# Tuning a three-helix minibinder against an oxidoreductase subunit

## The site around a helix-ending phenylalanine

At the end of one target helix sits a phenylalanine that touches four of the binder's side chains at once. Much of this site is like it, greasy and aromatic, but lysines, serines and an acidic residue sit close by. A good binder has to satisfy both characters.

The target is NAD(P)H-dependent oxidoreductase subunit E from an unclassified Elusimicrobium, and the sequence shown may be only one domain of it.

Target sequence: MTDKFAPAAKILKDHNYDSSKLIPILQKVQDEYKYLPEDIMRFIANELDISPAKVFGVATFFAHFAITPKGKHIIKVCNGTACHVKGSSFVINTVKDKLKLKDGQDTTEDMMFTLECVSCLGACGLAPVMVMDDVVHGQITPAKAVEIIDEVIASEAKNAD

The binder is a 63-residue minibinder with three helices.

Starting binder sequence: SFNRYRRIERFRRRMRRETRPEVMRIIREGKRNGLSELEIEEKILVVVENYVDKNVEELESIF

The phenylalanine is the target's F61. In the starting model it meets the binder's M15 and R16 from helix 1, and I44 and V48 from helix 2. Nearby, the binder's R4 forms a salt bridge with the target's E38, and its E42 forms one with the target's K21.

Every structure here is modelled, and each change in binding is judged by how a structure prediction model rates the interface, not by a lab measurement. Each mutant is built on the incumbent, the best design so far.

## The C-terminal residue and the start of helix 2

The first mutation is F63R, at the binder's last residue, in the loop after helix 3. Once F63R is introduced, the binder becomes a weaker binder, by prediction. F63 lies against the target's M41 and F56, while the model cannot place R63 with any certainty. A likely reason is that a charged side chain suits these nonpolar neighbors less well than an aromatic ring. The incumbent keeps F63.

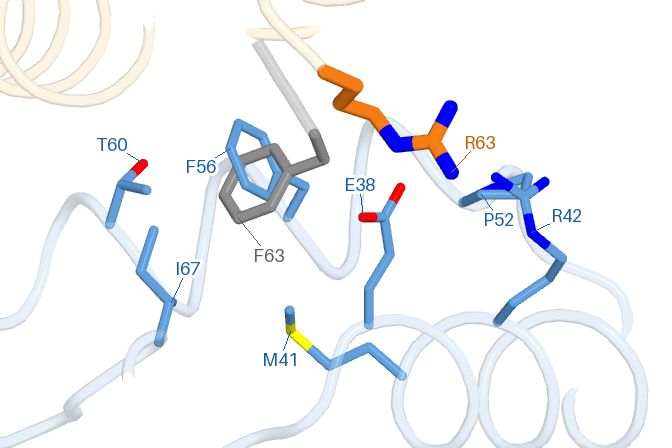
The F63R mutation in close-up, with the old side chain gray, the new one orange and target residues including M41, R42 and F56 blue. These views use one predicted model apiece and draw its polar contacts as dashes; the text goes by what most predictions agree on, which may be fewer bonds.

Next comes E41L, near the start of helix 2. What the E41L variant does to predicted binding, relative to the incumbent, is improve it. E41 rests against the target's I23; L41 keeps that contact and adds F62. Both target residues are nonpolar, so leucine probably suits them better than a charged glutamate. E41L is carried forward, and the new incumbent has L41.

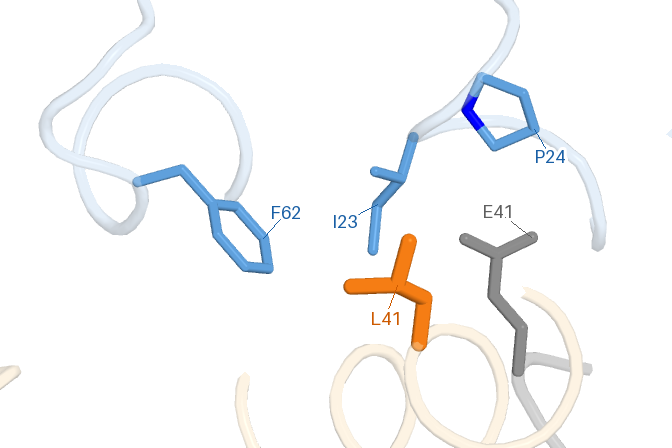
The E41L mutation beside the target's I23, P24 and F62.

## Along helix 1

R10D reverses a charge on helix 1. For the R10D variant, the predicted strength of binding persists, about level with the incumbent. Neither R10 nor D10 makes a lasting contact with the target, which probably explains why even a reversed charge matters little. Elsewhere, the backbone of the binder's F63 gains an H-bond to the target's R42, with no clear benefit. The incumbent stays as it is.

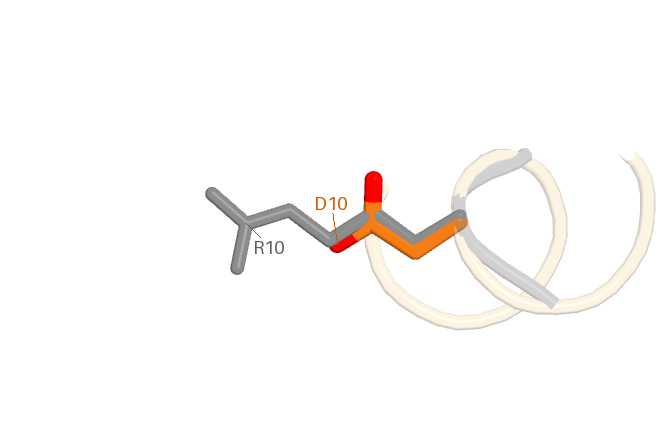
The R10D mutation, with the old binder laid onto the new pose and no target residue close enough to be drawn.

One position along, F11Y adds a hydroxyl to an aromatic ring. Against the incumbent, the F11Y variant loses on predicted affinity. Before and after, residue 11 only grazes the target's T60, so the contacts do not explain the drop. The incumbent keeps F11.

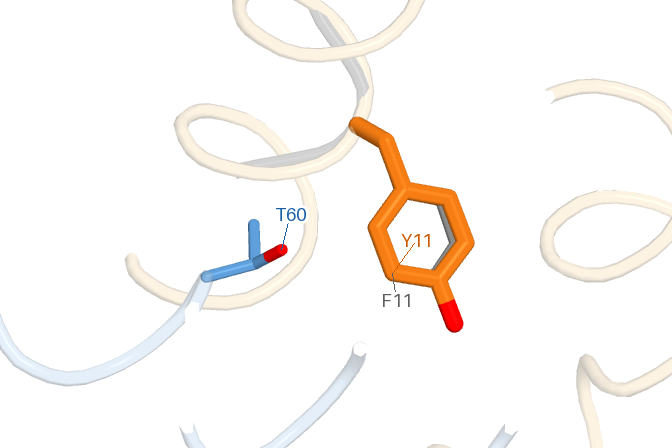
The F11Y mutation near the target's T60, with the old binder laid onto the new pose.

## Position 45 and the last helix

L45V trims a side chain in the middle of helix 2. In terms of binding the target, L45V presumably makes the binder inferior to the incumbent. L45 touches the target's S20, L22 and V58; V45 touches I23 and F62 instead. The binder's L38 also leaves P24, and its E42 loses the salt bridge with K21. The shorter side chain may simply fill this spot less well, although the other losses could contribute. L45 stays.

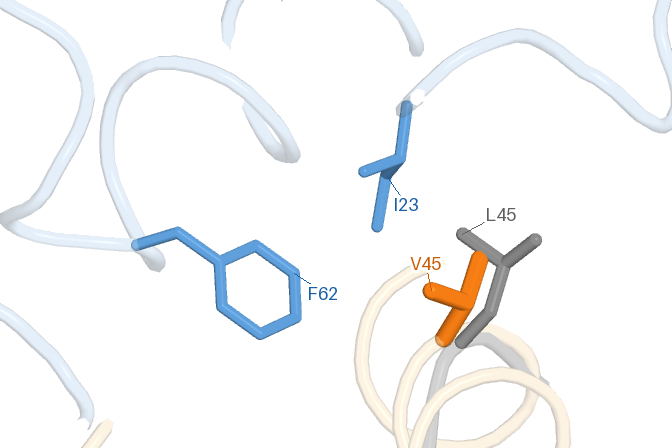
The L45V mutation near the target's I23 and F62, with the old binder laid onto the new pose.

I62M swaps one nonpolar residue for another near the end of helix 3. Once I62M is introduced, the binder becomes neither a tighter nor a weaker binder, as far as the model can tell. Neither side chain has a lasting contact with the target, which fits the small effect. The binder's E60 does gain a contact with the target's A53, without a visible payoff. The incumbent is unchanged.

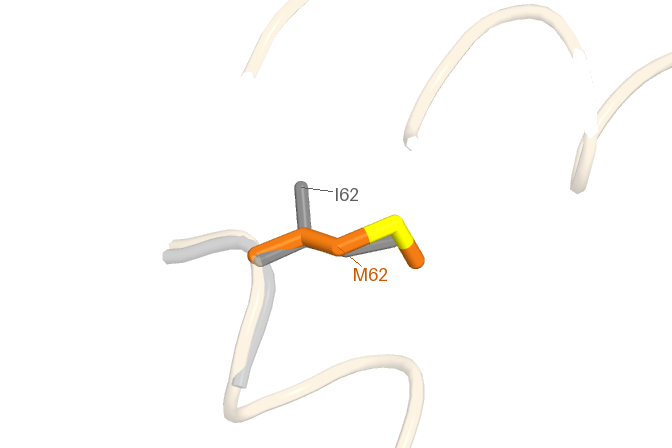
The I62M mutation, with the old binder laid onto the new pose and no target residue close enough to be drawn.

L45A returns to position 45 with a still smaller side chain. What the L45A variant does to predicted binding, relative to the incumbent, is reduce it. The contacts L45 makes with S20, L22 and V58 give way to a faint touch on I23 and F62, and the binder's V52 moves off K54. As with valine, lost side-chain size is the likely problem. L45 stays again.

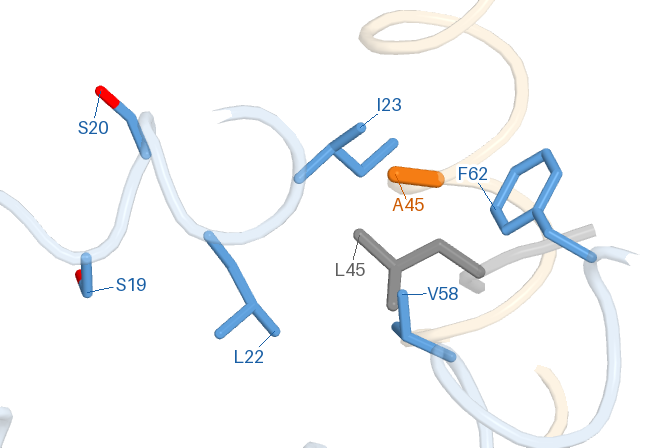
The L45A mutation among target residues including S20, L22 and V58.

## Helix 1 beside T60 and I67

I8L changes the shape of a nonpolar side chain near the start of helix 1, but not its size. For the I8L variant, the predicted strength of binding persists. I8 sits against the target's I67, whereas L8 has only a slight contact with T60, and the binder's L41 lets go of F62. Those losses might suggest a weaker binder, so the contacts do not account for the tie. The incumbent keeps I8.

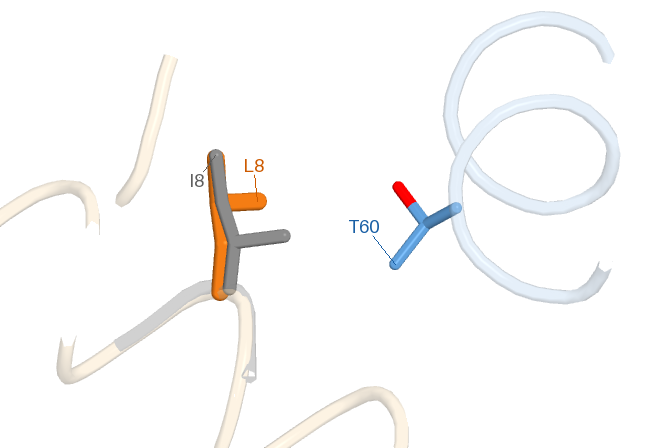
The I8L mutation near the target's T60, with the old binder laid onto the new pose.

R12I replaces a long, charged side chain on helix 1 with a shorter, nonpolar one. Against the incumbent, the R12I variant loses on predicted affinity, and by a wide margin. R12 lies against the target's T60, but the model cannot settle I12 into a reliable position. Isoleucine probably lacks the length or the polarity this spot calls for, though a single contact seems a thin explanation for so large a drop. R12 stays.

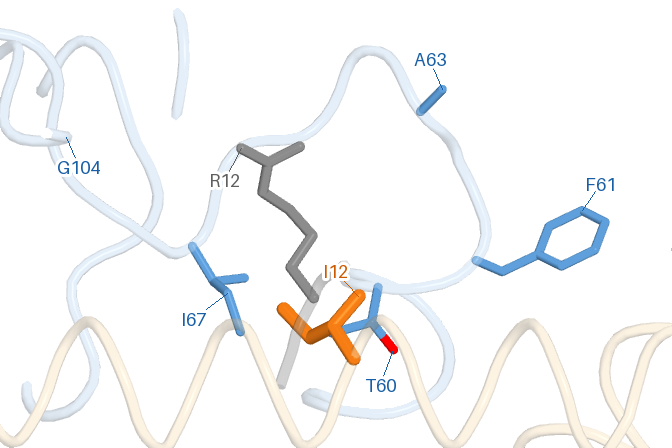
The R12I mutation among target residues including T60, F61 and I67.

## Helix 2 from F62 to K54

V48I lengthens a nonpolar side chain on helix 2. In terms of binding the target, V48I presumably makes the binder superior to the incumbent. V48 touches the target's V58 and F61; I48 holds both and reaches F62 as well. The extra bulk probably suits this greasy patch, and it seems to outweigh two losses nearby, where the binder's L45 leaves V58 and its V52 leaves G57. The binder's E60 also gains a contact with A53. V48I joins E41L in the new incumbent.

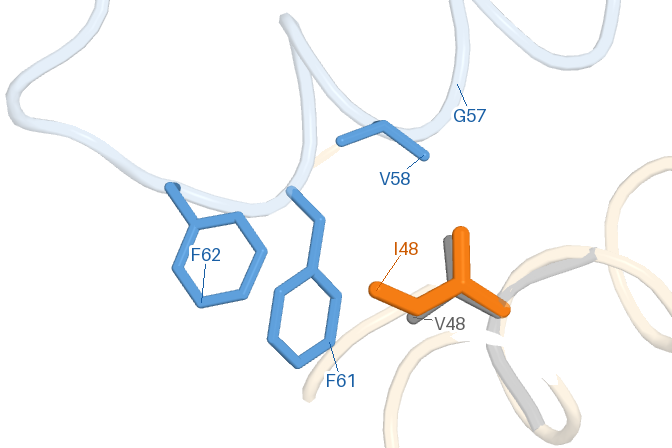
The V48I mutation beside the target's G57, V58, F61 and F62, with the old binder laid onto the new pose.

D53S removes a negative charge at the end of helix 2. Once D53S is introduced, the binder becomes a much weaker binder, by prediction. D53 forms a salt bridge with the target's K54, and S53 makes no lasting contact at all. Losing that charge pairing is the likeliest cause. It is not the only change, though: the binder's R16 leaves F61, its L38 leaves P24, and its E42 gives up the salt bridge with K21. New H-bonds from the side chain of R12 to the target backbone at A59 and F65, and a contact between M15 and G57, do not make up for this. D53 stays.

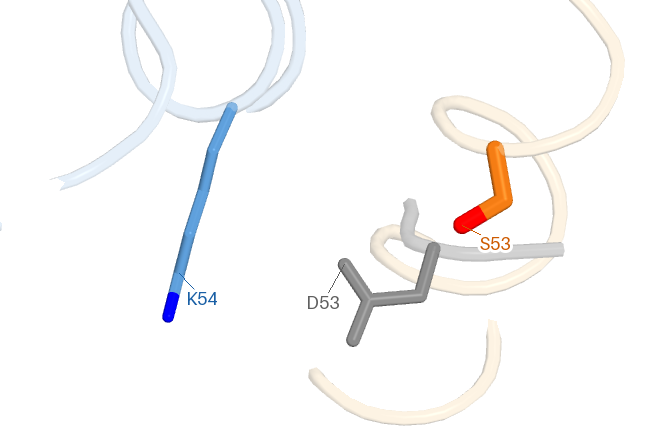
The D53S mutation beside the target's K54.

## Helix 3 beside A53 and F56

L59A cuts a large nonpolar side chain on helix 3 down to a methyl group. What the L59A variant does to predicted binding, relative to the incumbent, is improve it. L59 rests against the target's A53 and F56, while A59 has only a light touch on A53. Around it, the binder's M15 trades T60 for G57, E60 leaves A53, and F63 leaves I67 while its backbone gains an H-bond to R42. The smaller residue may let its neighbors resettle, but the contacts alone do not explain the gain. L59A is carried forward with E41L and V48I.

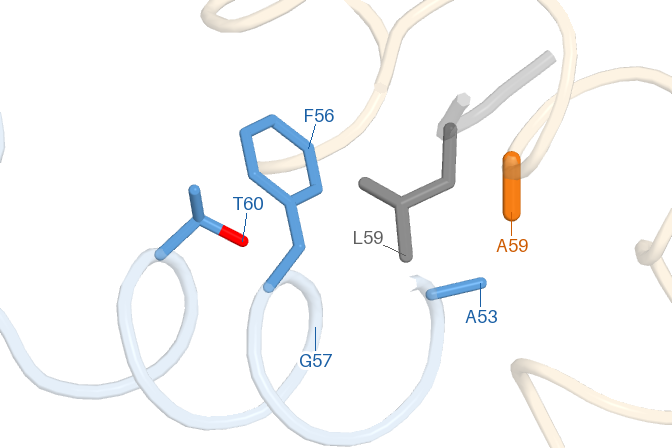
The L59A mutation beside the target's A53, F56, G57 and T60.

## Helix 1 at F61, helix 2 at K21

R16K exchanges one positively charged side chain on helix 1 for another. For the R16K variant, the predicted strength of binding persists. Both side chains lie against the target's F61 and form an H-bond to its backbone, so the tie is no surprise. The incumbent keeps R16.

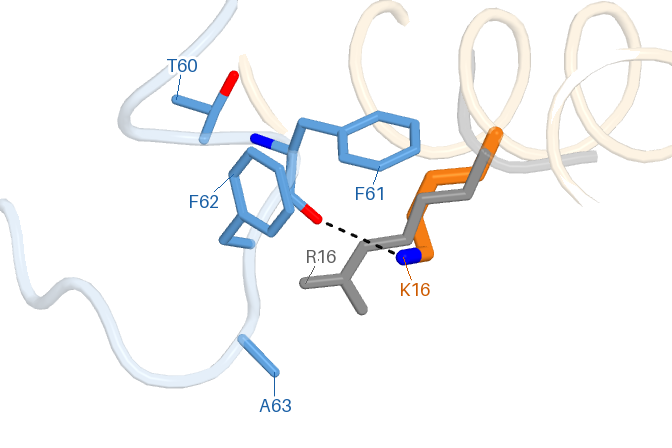
The R16K mutation beside the target's T60, F61, F62 and A63.

E42A strips the negative charge from a helix 2 residue. Against the incumbent, the E42A variant ties on predicted affinity. E42 forms a salt bridge with the target's K21; A42 merely brushes S20. Meanwhile the binder's Y5 gains contacts with T68 and G104, which may offset the lost charge pairing. The incumbent keeps E42.

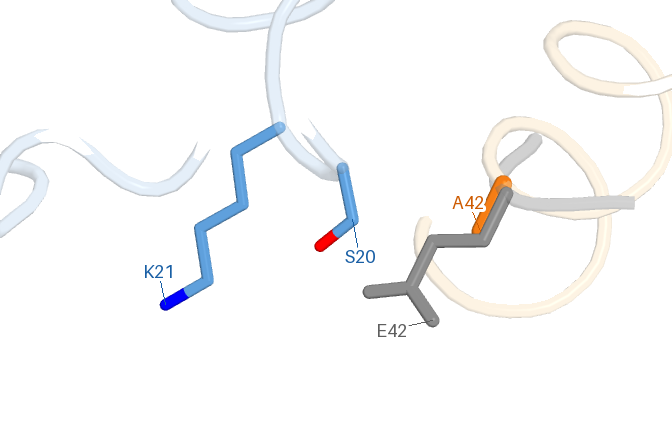
The E42A mutation beside the target's S20 and K21.

L45Q tries a polar side chain of similar length to leucine at position 45. In terms of binding the target, L45Q presumably makes the binder superior to the incumbent. In this incumbent L45 touches the target's S20 and L22. Q45 stays against S20, and its side chain forms H-bonds to the backbone of S19 and L22. A polar group probably suits this stretch beside two serines, where valine and alanine offer neither the length nor the polarity. The binder's I48 also picks up G57. L45Q is carried forward.

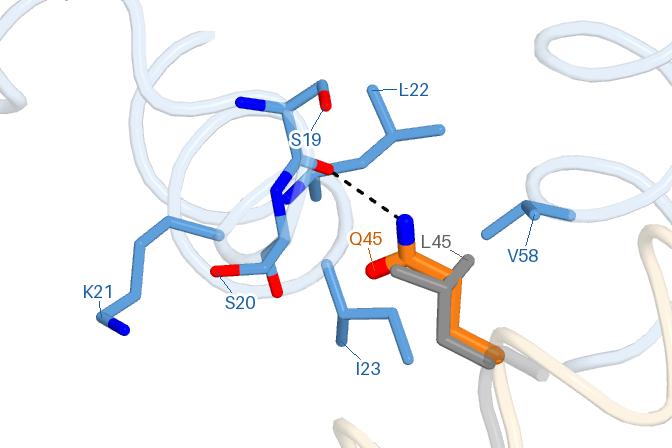
The L45Q mutation among target residues including S19, S20 and L22.

R16L takes the charge away from position 16 altogether. Once R16L is introduced, the binder becomes neither a tighter nor a weaker binder in the model's view. L16 loses the H-bond to the backbone of F61 but still lies against its ring, and the binder's I44 gains a contact there too. Contact with F61, kept by arginine, lysine and leucine alike, may be what counts at this position. The incumbent keeps R16.

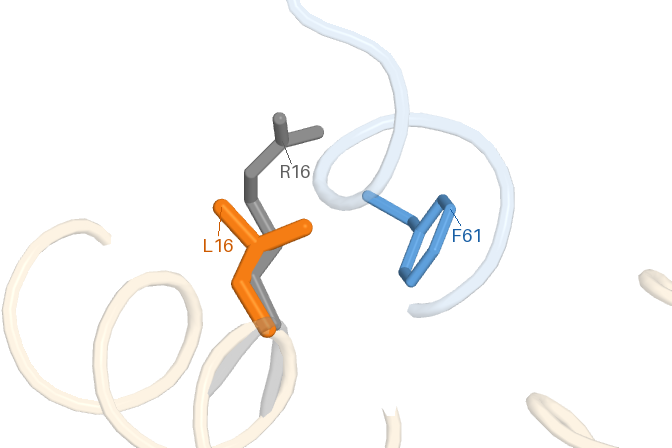
The R16L mutation beside the target's F61, with the old binder laid onto the new pose.

## The whole complex

The overall best design is the starting binder with E41L + L45Q + V48I + L59A. It is predicted to bind far better than the start, and the model is confident of its interface.

Final binder sequence: SFNRYRRIERFRRRMRRETRPEVMRIIREGKRNGLSELEILEKIQVVIENYVDKNVEEAESIF

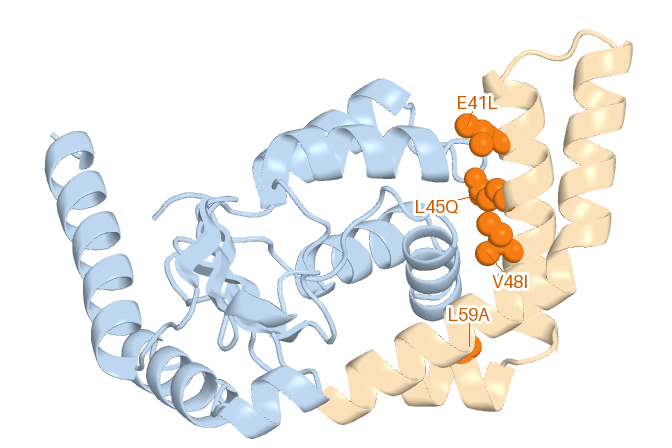
The whole final complex, with the target pale blue, the binder pale orange and the side chains that differ from the start shown as orange spheres.

## What this target wants from a binder

The predictions favor a nonpolar core on helix 2. Leucine at 41 meets I23 and F62, and isoleucine at 48 meets G57, V58, F61 and F62. Glutamate at 41 and the smaller valine at 48 both do less well.

At the edges, the predictions favor polarity matched to the target. Position 53 wants a negative charge for K54, and serine there is costly. Position 45 favors glutamine beside S19, S20 and L22; leucine is second best, and the shorter valine and alanine are worse. Position 12 favors arginine near T60, and isoleucine is to be avoided.

At the C-terminus, an aromatic residue at 63 is preferred to arginine near A53, F56 and T60. Alanine at 59 and phenylalanine at 11 are also favored, over leucine and tyrosine respectively, but the contacts do not say why.

Other positions look forgiving. Position 16 accepts arginine, lysine or leucine so long as F61 stays covered, and the single swaps tried at 8, 10, 42 and 62 change little. So a lost contact, even a salt bridge, does not always cost predicted affinity, and each of these lessons still awaits a test in the lab.